User: The target is a bacterial tributyrin esterase: MVYVHSYYDYILEVYDYVHQILPLSNKREDNYIAGRSMGGYGTIKFALTQSQLFSKAAMLSAVFDVSMIGQYEWYDFSPQSVVGDANHIAGTQFDPYYLVEQVVDQHKDLPQLYIKCGTEDELYQGNIDFIQFLNLKEVPYHFKESTGVHDYAYWDKAIKEVIEEFTA

The starting antibody Fv, numbered sequentially along each chain, is: VH: EVKLQESGGGLVQPGGSLKLSCATSGFEFRSSHMYWVRQTPEKRLEWVAYIHYYINITYYPDTVKGRFTISRDNAKNTLYLQMSRLKSEDTAMYYCARLDDYYNIAYWGQGTTVTVSS VL: DIVLTQSPSSLSASLGDTITITCHASQNVKKFLSWYQQKPGNIPKLLIYKASKLQTGVPSRFSGSGSGTGFTLTISSLQPEDIATYYCQQRNGVTVTFGGGTKLEIK

Predicted complex (target, then binder):
Amino acid sequence: MVYVHSYYDYILEVYDYVHQILPLSNKREDNYIAGRSMGGYGTIKFALTQSQLFSKAAMLSAVFDVSMIGQYEWYDFSPQSVVGDANHIAGTQFDPYYLVEQVVDQHKDLPQLYIKCGTEDELYQGNIDFIQFLNLKEVPYHFKESTGVHDYAYWDKAIKEVIEEFTA
Amino acid sequence: EVKLQESGGGLVQPGGSLKLSCATSGFEFRSSHMYWVRQTPEKRLEWVAYIHYYINITYYPDTVKGRFTISRDNAKNTLYLQMSRLKSEDTAMYYCARLDDYYNIAYWGQGTTVTVSS
Amino acid sequence: DIVLTQSPSSLSASLGDTITITCHASQNVKKFLSWYQQKPGNIPKLLIYKASKLQTGVPSRFSGSGSGTGFTLTISSLQPEDIATYYCQQRNGVTVTFGGGTKLEIK
Repeated sequence: MVYVHSYYDYILEVYDYVHQILPLSNKREDNYIAGRSMGGYGTIKFALTQSQLFSKAAMLSAVFDVSMIGQYEWYDFSPQSVVGDANHIAGTQFDPYYLVEQVVDQHKDLPQLYIKCGTEDELYQGNIDFIQFLNLKEVPYHFKESTGVHDYAYWDKAIKEVIEEFTA
Repeated sequence: EVKLQESGGGLVQPGGSLKLSCATSGFEFRSSHMYWVRQTPEKRLEWVAYIHYYINITYYPDTVKGRFTISRDNAKNTLYLQMSRLKSEDTAMYYCARLDDYYNIAYWGQGTTVTVSS
Repeated sequence: DIVLTQSPSSLSASLGDTITITCHASQNVKKFLSWYQQKPGNIPKLLIYKASKLQTGVPSRFSGSGSGTGFTLTISSLQPEDIATYYCQQRNGVTVTFGGGTKLEIK
């Protein structure tokens, strides 16, 4: 889930608040995160920057390639509202490729990464390229593809598979 | 304004090597996926190399794999194609191209001619 | 490699005509097919992507259709500036192949 300006900080505030109010486990192994499309972009950012909070992360039809953020619309959100100036995000804290390098260089413990994308989704190539990069950096992941487009029918199936994989 | 300007073409003998350059301006090069596409004298269009915006993710068709190497210098906003073991079949106009947000080859340079002949 | 076969290879038509160019793919390319126009002496120009989506700035008399293995470019109300060679192009990820081209002449 991603909001205009400082979405990252807002999610951290929600996480802290929920753990103060509810009798939830603070154990890393008991906390998971998942998201789709631009929410998948948020999920990979959290997985790579707040790796101590979550043991498993699922990115469903996610945006990994920051050059493609400008083509995506979701519930009337604009790309500028998510990352500001999309032309200046490559190689920054907004770029999942850069964040992977930081995590590897700093020897951080990563959550288990689960990646799913439909083969007819325009984001499919971005997922394949990111996976190839994870392979080059020797970062483990689980990847499963199937036929599908960028729609709720695909995501309904994908989230059910993720829940099964998370609890297996 | 997006500008792509190729250079480095010329006449080379079979088995020779040549390095093409593509100077870019008017867009953020380091965020851009880039292609080399060639057009043969018979007017056929052929993709010859692709490079991802970040690092070391490259693809080639079998016809040039192992002989051609695409690379980029983000500090100089410049794309390269290193060609080696050139064959007469490599004679073509070589275009530098940029992908748009939908993975279309939407922005083309004017091309540089490579002629491989004895 | 996915082979694209364009038909016809050349075509002569009158101003104002509606013409159709076909592109057949040797394998299922879903909707990842584009059409390019190359006027004499010029670089290729993208017309249509994703089988039927019109590129910005392209006149609405151009249209595309199809999916899987069969695709069609249609040009209605043919104009003098439409003299060009037309290419289909498929992509499988970032790897692409082009059709052999269709040369359009106006009589």

Model: Every structure and outcome here comes from a computed prediction of the interface, with nothing measured in a lab.

User: In CDR-H3, heavy-chain Y102 rests against target Q71, while Y103 hydrogen-bonds to target D65 and contacts M68 and Q125. What does Y102W/Y103D do?

Model: Predicted binding is reduced relative to the starting design, which stays the baseline. W102 keeps target Q71, and D103 touches M68 and Q71, but the bond to D65 is gone. Light-chain K50 also loses its salt bridge to target E122. Aspartate probably cannot replace a hydroxyl that donates to another acid, though either mutation could contribute.

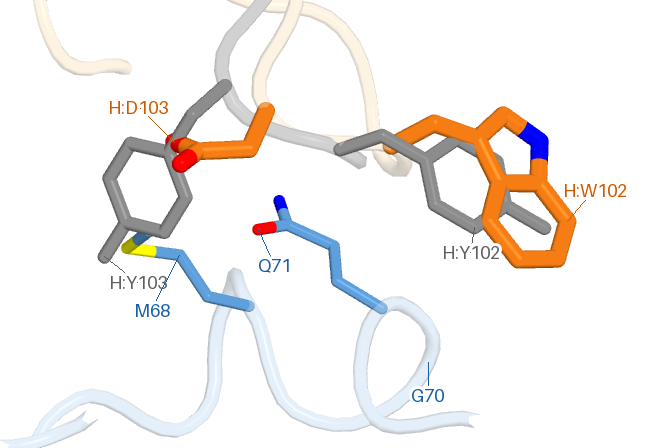
Heavy-chain Y102W/Y103D near target M68, G70 and Q71, with old side chains gray, new ones orange and target residues blue. Dashes in these pictures mark polar contacts in a single prediction; the discussion ignores those that don't recur across predictions.

User: In CDR-H2, heavy-chain Y53 lies against target D65, V66, A90 and Y97 and hydrogen-bonds to D95. Heavy-chain Y59 bonds to target Q132. How does Y53S/Y59K fare?

Model: It is strongly disfavored by the calculation. The model finds no reliable placement for the antibody, so new contacts cannot be read. Serine may be too small to fill the tyrosine's site, but the lysine could also matter.

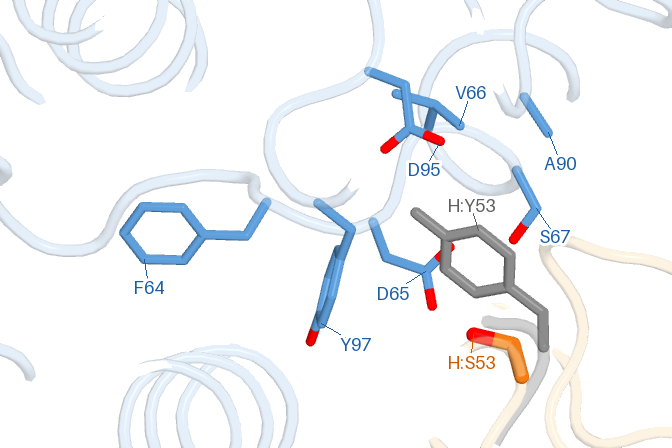
Heavy-chain Y53S with target D65, V66, A90, D95 and Y97.

User: What about heavy-chain Y103T alone, replacing the tyrosine that meets target D65, M68 and Q125?

Model: This mutation is predicted to diminish binding. Threonine makes no lasting contact, and the antibody shifts. Heavy-chain Y53 stops packing against target V66 and D95, and light-chain V94 leaves target Q125. The tyrosine's reach seems to help hold the other loops in place.

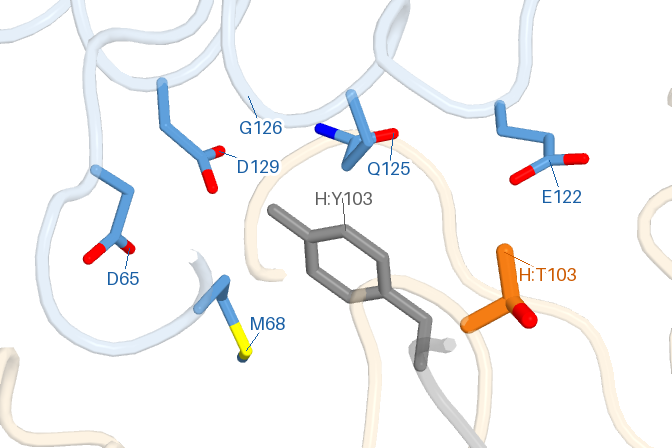
Heavy-chain Y103T with target D65, M68 and Q125.

User: Heavy-chain Y53L/Y59G changes the tyrosines bonded to target D95 and Q132. What is the outcome?

Model: By the model, this variant is much less likely to bind, and its bound arrangement is uncertain. Leucine is hydrophobic but has no hydroxyl, and glycine has no side chain. Losing both hydrogen bonds is a plausible cause, though the two effects cannot be separated.

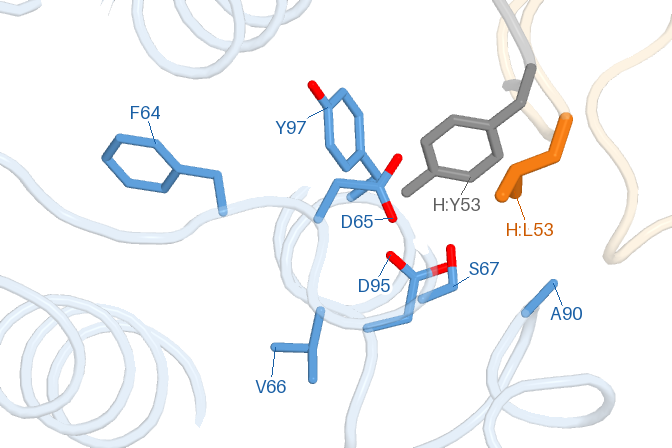
Heavy-chain Y53L with target D65, V66, D95 and Y97.

User: Heavy-chain Y54, also in CDR-H2, touches target Y97, Y98 and F133 and hydrogen-bonds to E101. What happens with Y54M?

Model: Predicted binding is sharply reduced, and no dependable complex emerges. Methionine could in principle lie against those aromatic rings, but its side chain cannot donate a hydrogen bond to target E101, which may be the important loss.

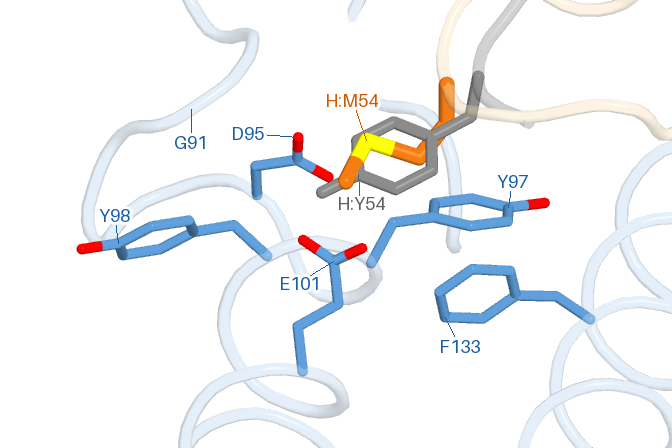
Heavy-chain Y54M with target Y97, Y98, E101 and F133.

User: And heavy-chain Y53H alone, in the site formed by target D65, V66, A90, D95 and Y97?

Model: The calculation strongly disfavors it and cannot place the antibody with confidence. Histidine is aromatic and polar, but shorter than tyrosine. This suggests that the site needs both the larger ring and a hydroxyl that reaches target D95.

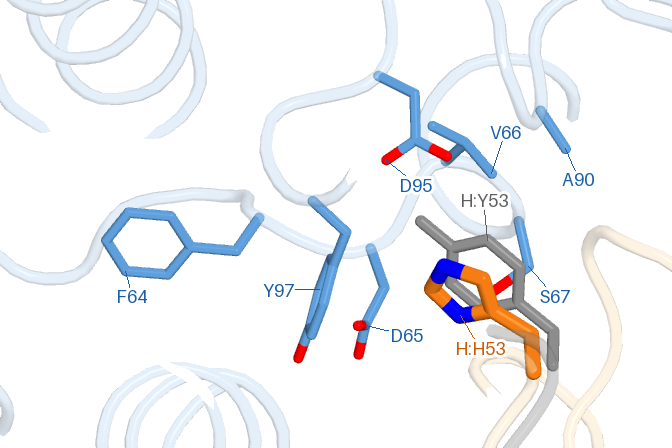
Heavy-chain Y53H with target D65, A90, D95 and Y97.

User: Heavy-chain Y53R/Y103F replaces the tyrosines bonded to target D95 and D65. How does it compare?

Model: It is less likely to bind, by the model. In a shifted pose, R53 forms salt bridges with target D65 and D95, bonds to S67 and touches I89. F103 meets target M68 and Q71 without bonding to D65. Heavy-chain H33 and H52 lose their bonds to target D65 and Y97, while heavy-chain Y59 gains one to target Q125. The new charge pairs apparently do not repay what the rearrangement costs.

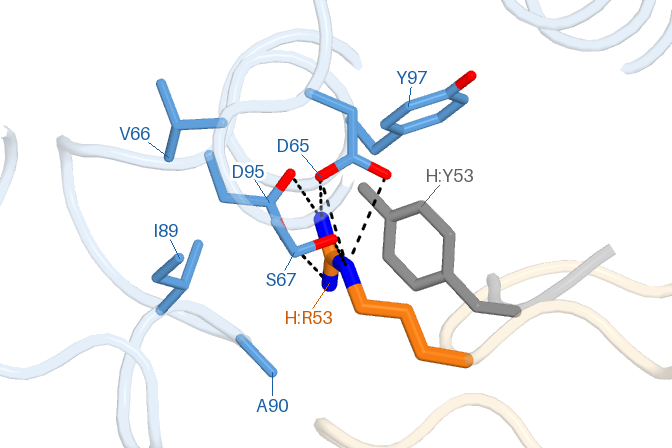
Heavy-chain Y53R with target D65, S67, I89 and D95.

User: What does heavy-chain Y59H do, where tyrosine hydrogen-bonds to target Q132?

Model: It is predicted to diminish binding. Histidine bonds to target D129 instead, and heavy-chain Y53 loses its packing against target D95. The shorter side chain may change partners at the expense of how CDR-H2 sits.

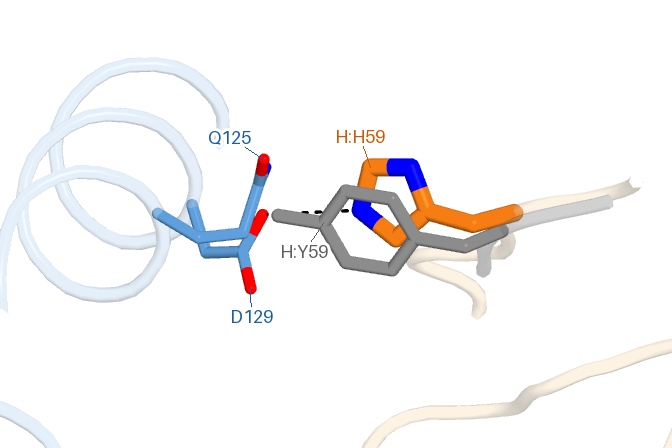
Heavy-chain Y59H with target Q125 and D129.

User: Light-chain V94, in CDR-L3, rests on target Q125. What about V94F?

Model: Predicted binding is greatly improved, and this variant becomes the baseline. F94 lies against target D129 and Q132, with a backbone hydrogen bond to Q132. As the antibody shifts, heavy-chain Y53, Y54 and I57 gain contacts with target S67, G91 and Y97, respectively. Some contacts go, including the bond from heavy-chain H52 to target Y97. The broad ring probably covers helix surface that valine cannot reach.

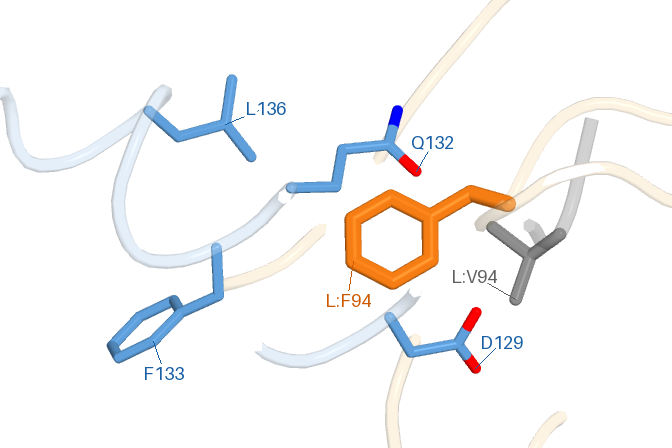
Light-chain V94F with target D129, Q132, F133 and L136.

User: Heavy-chain E28, in CDR-H1, touches target N87, and light-chain F94 now meets target D129 and Q132. What follows from E28T/F94V?

Model: The pair is strongly disfavored by the calculation. T28 only grazes target N87 and H88, while V94 returns to target Q125, and several CDR-H2 contacts revert to the starting pattern. Losing the phenylalanine is the likeliest cause, although E28T is not tested alone.

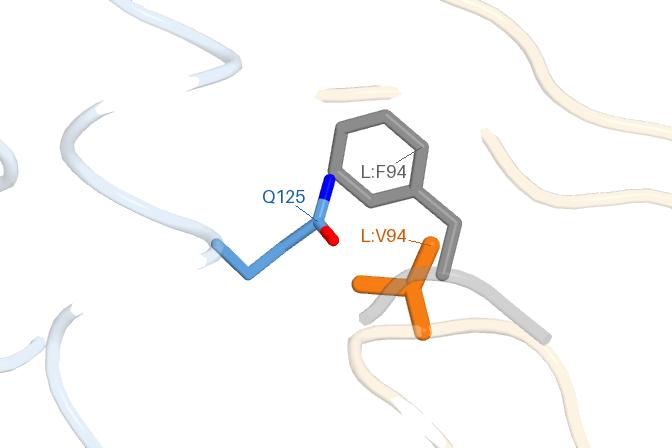
Light-chain F94V with target Q125.

User: Y54K/F94T changes heavy-chain Y54, against target G91, Y97, Y98 and E101, and light-chain F94, against target D129 and Q132. What is predicted?

Model: The model makes this variant far less likely to bind and gives it no trustworthy pose. Lysine could in principle pair with target E101, but removing both rings probably sacrifices too much packing. Neither mutation can take the blame alone.

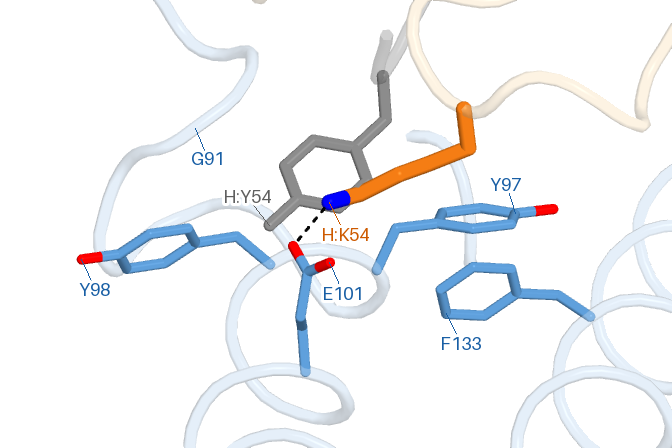
Heavy-chain Y54K with target G91, Y97, Y98 and E101.

User: Heavy-chain H52, in CDR-H2, touches target Y97. Heavy-chain Y103 bonds to target D65 and contacts M68, Q125 and G126. How does H52R/Y103R do?

Model: Predicted binding is greatly reduced, and the complex is too uncertain to show contacts. Despite nearby target acids, two long, charged side chains may fit poorly where rings sit.

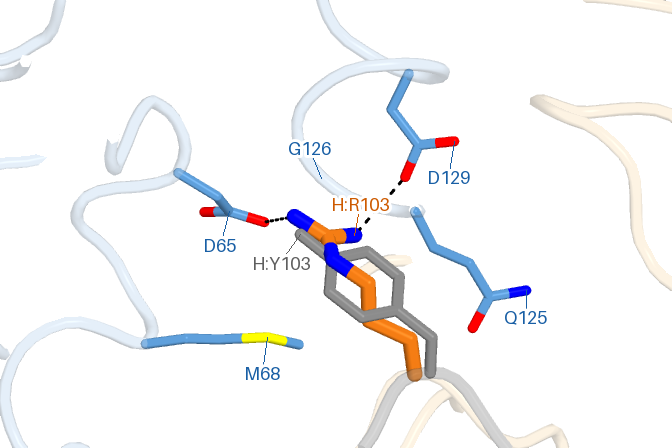
Heavy-chain Y103R with target D65, M68, Q125 and D129.

User: In CDR-L3, light-chain R91 forms a salt bridge with target D129, and light-chain T95 just brushes target Q132. What about R91Y/T95S?

Model: The calculation disfavors it. Y91 contacts target Q125 and makes a backbone hydrogen bond there, while S95 has no stable partner. Light-chain K30 loses its bond to target Y124 and its salt bridge to E145. The lost charge pairs at light-chain 91 and 30 plausibly outweigh the gains, which include a bond from heavy-chain H52 to target D129.

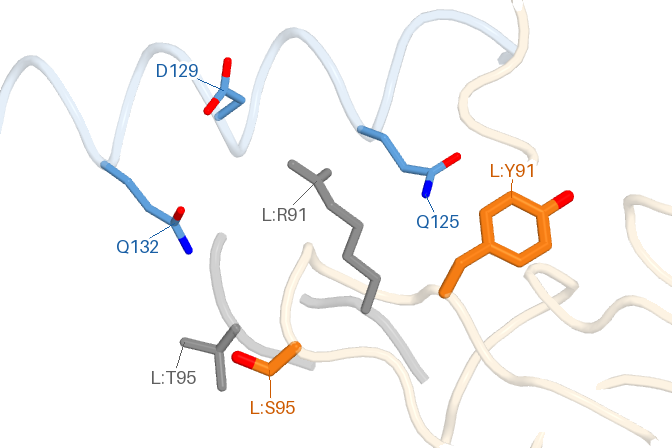
Light-chain R91Y/T95S with target Q125, D129 and Q132.

User: In this baseline, heavy-chain Y53 contacts target S67 and A90 and bonds to D95. What does Y53R do alone?

Model: It is predicted to diminish binding severely. No convincing pose appears, so the salt bridges of the earlier Y53R/Y103F variant cannot be assumed here. A complementary charge seems a poor substitute for the tyrosine's shape.

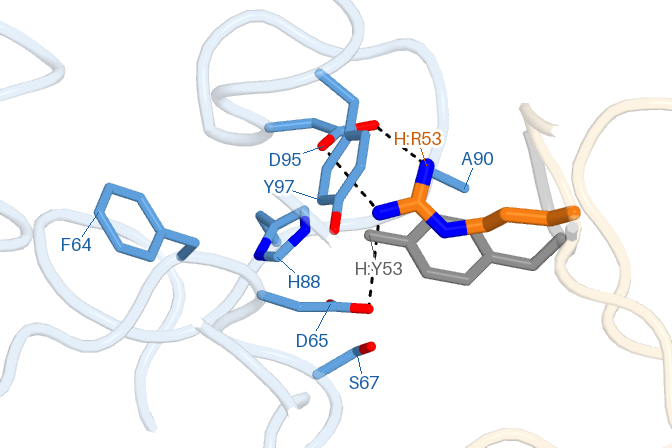
Heavy-chain Y53R with target D65, S67, A90 and D95.

User: In CDR-L1, light-chain K30 touches target T119, bonds to Y124 and pairs with E145. Light-chain F32 lies against target Y124 and Q125. What happens with K30H/F32Y?

Model: The pair is predicted to boost binding and joins V94F in the baseline. H30 nestles against target T119 and Y124 and hydrogen-bonds to Y124 and E145. Y32 keeps the ring's contacts and adds a bond to the backbone of target T119. Adding a hydroxyl while preserving packing probably helps, as may the histidine ring, but neither mutation is isolated.

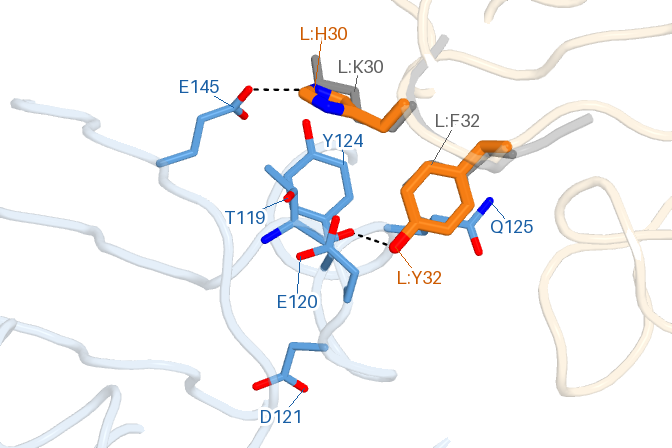
Light-chain K30H/F32Y with target T119, Y124, Q125 and E145.

User: Heavy-chain Y54 still touches target G91, Y97 and Y98 and bonds to E101. How does Y54Q fare?

Model: Predicted binding is essentially unchanged, and the baseline keeps tyrosine. Glutamine retains target Y98 and the bond to E101 but gives up G91 and Y97, and heavy-chain E28 leaves target N87. Set beside Y54M, this suggests that a neutral hydrogen-bond donor matters more than the ring, although the baselines differ.

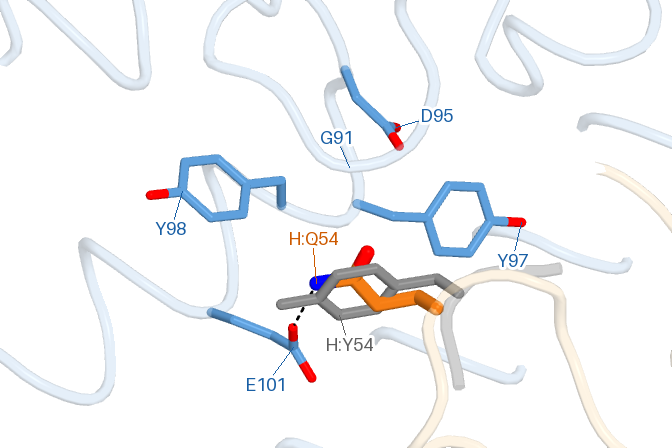
Heavy-chain Y54Q with target G91, Y97, Y98 and E101.

User: And heavy-chain E28D, shortening the side chain that touches target N87?

Model: The calculation shows no clear preference, so E28 stays. Aspartate keeps the charge but scarcely reaches target N87, suggesting that this contact contributes little.

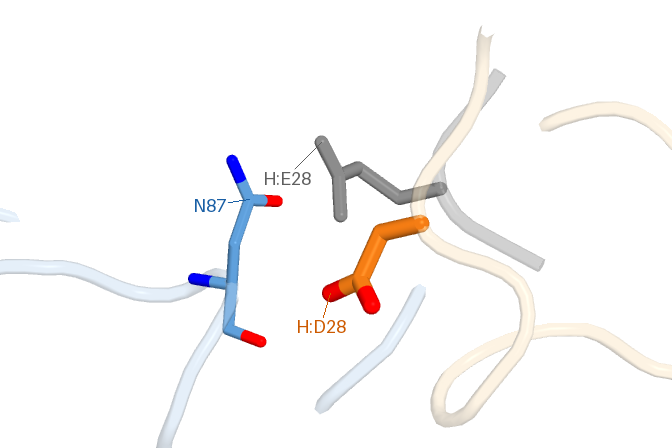
Heavy-chain E28D with target N87.

User: Which design is best overall?

Model: It is the one carrying light-chain K30H/F32Y/V94F, with the heavy chain unchanged. By the model, it is far more likely to bind than the start, and its interface is confidently predicted.

Its sequence is: VH: EVKLQESGGGLVQPGGSLKLSCATSGFEFRSSHMYWVRQTPEKRLEWVAYIHYYINITYYPDTVKGRFTISRDNAKNTLYLQMSRLKSEDTAMYYCARLDDYYNIAYWGQGTTVTVSS VL: DIVLTQSPSSLSASLGDTITITCHASQNVHKYLSWYQQKPGNIPKLLIYKASKLQTGVPSRFSGSGSGTGFTLTISSLQPEDIATYYCQQRNGFTVTFGGGTKLEIK

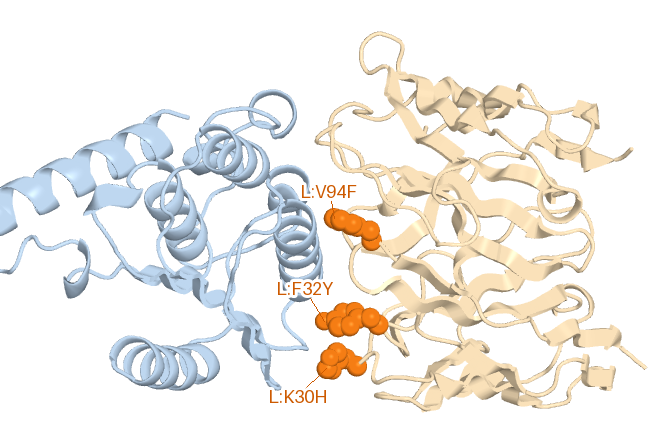
The whole final complex, with the target pale blue, the antibody pale orange and light-chain K30H/F32Y/V94F as orange spheres.

User: What does this target want from a binder?

Model: The predictions favor aromatic side chains laid against its surface, with well-placed hydrogen bonds. On the heavy chain, that means tyrosine at 53 for target D95, at 59 for target Q132, and at 103 for target M68 and Q125. Heavy-chain 54 appears to need a neutral donor for target E101, with glutamine about matching tyrosine in the final background. Heavy-chain 28 accepts either acid.

On the light chain, the clearest predicted gain comes from phenylalanine at 94, against target D129 and Q132. The model also favors light-chain H30 and Y32 together, around target T119, Y124 and E145. Light-chain R91 is probably worth keeping for its salt bridge to target D129.

The predictions argue against shrinking the rings at heavy-chain 53, 59 and 103 or light-chain 94. They also argue against trading interface rings for lysine or arginine merely because the site is acidic, since every variant containing such a swap is disfavored.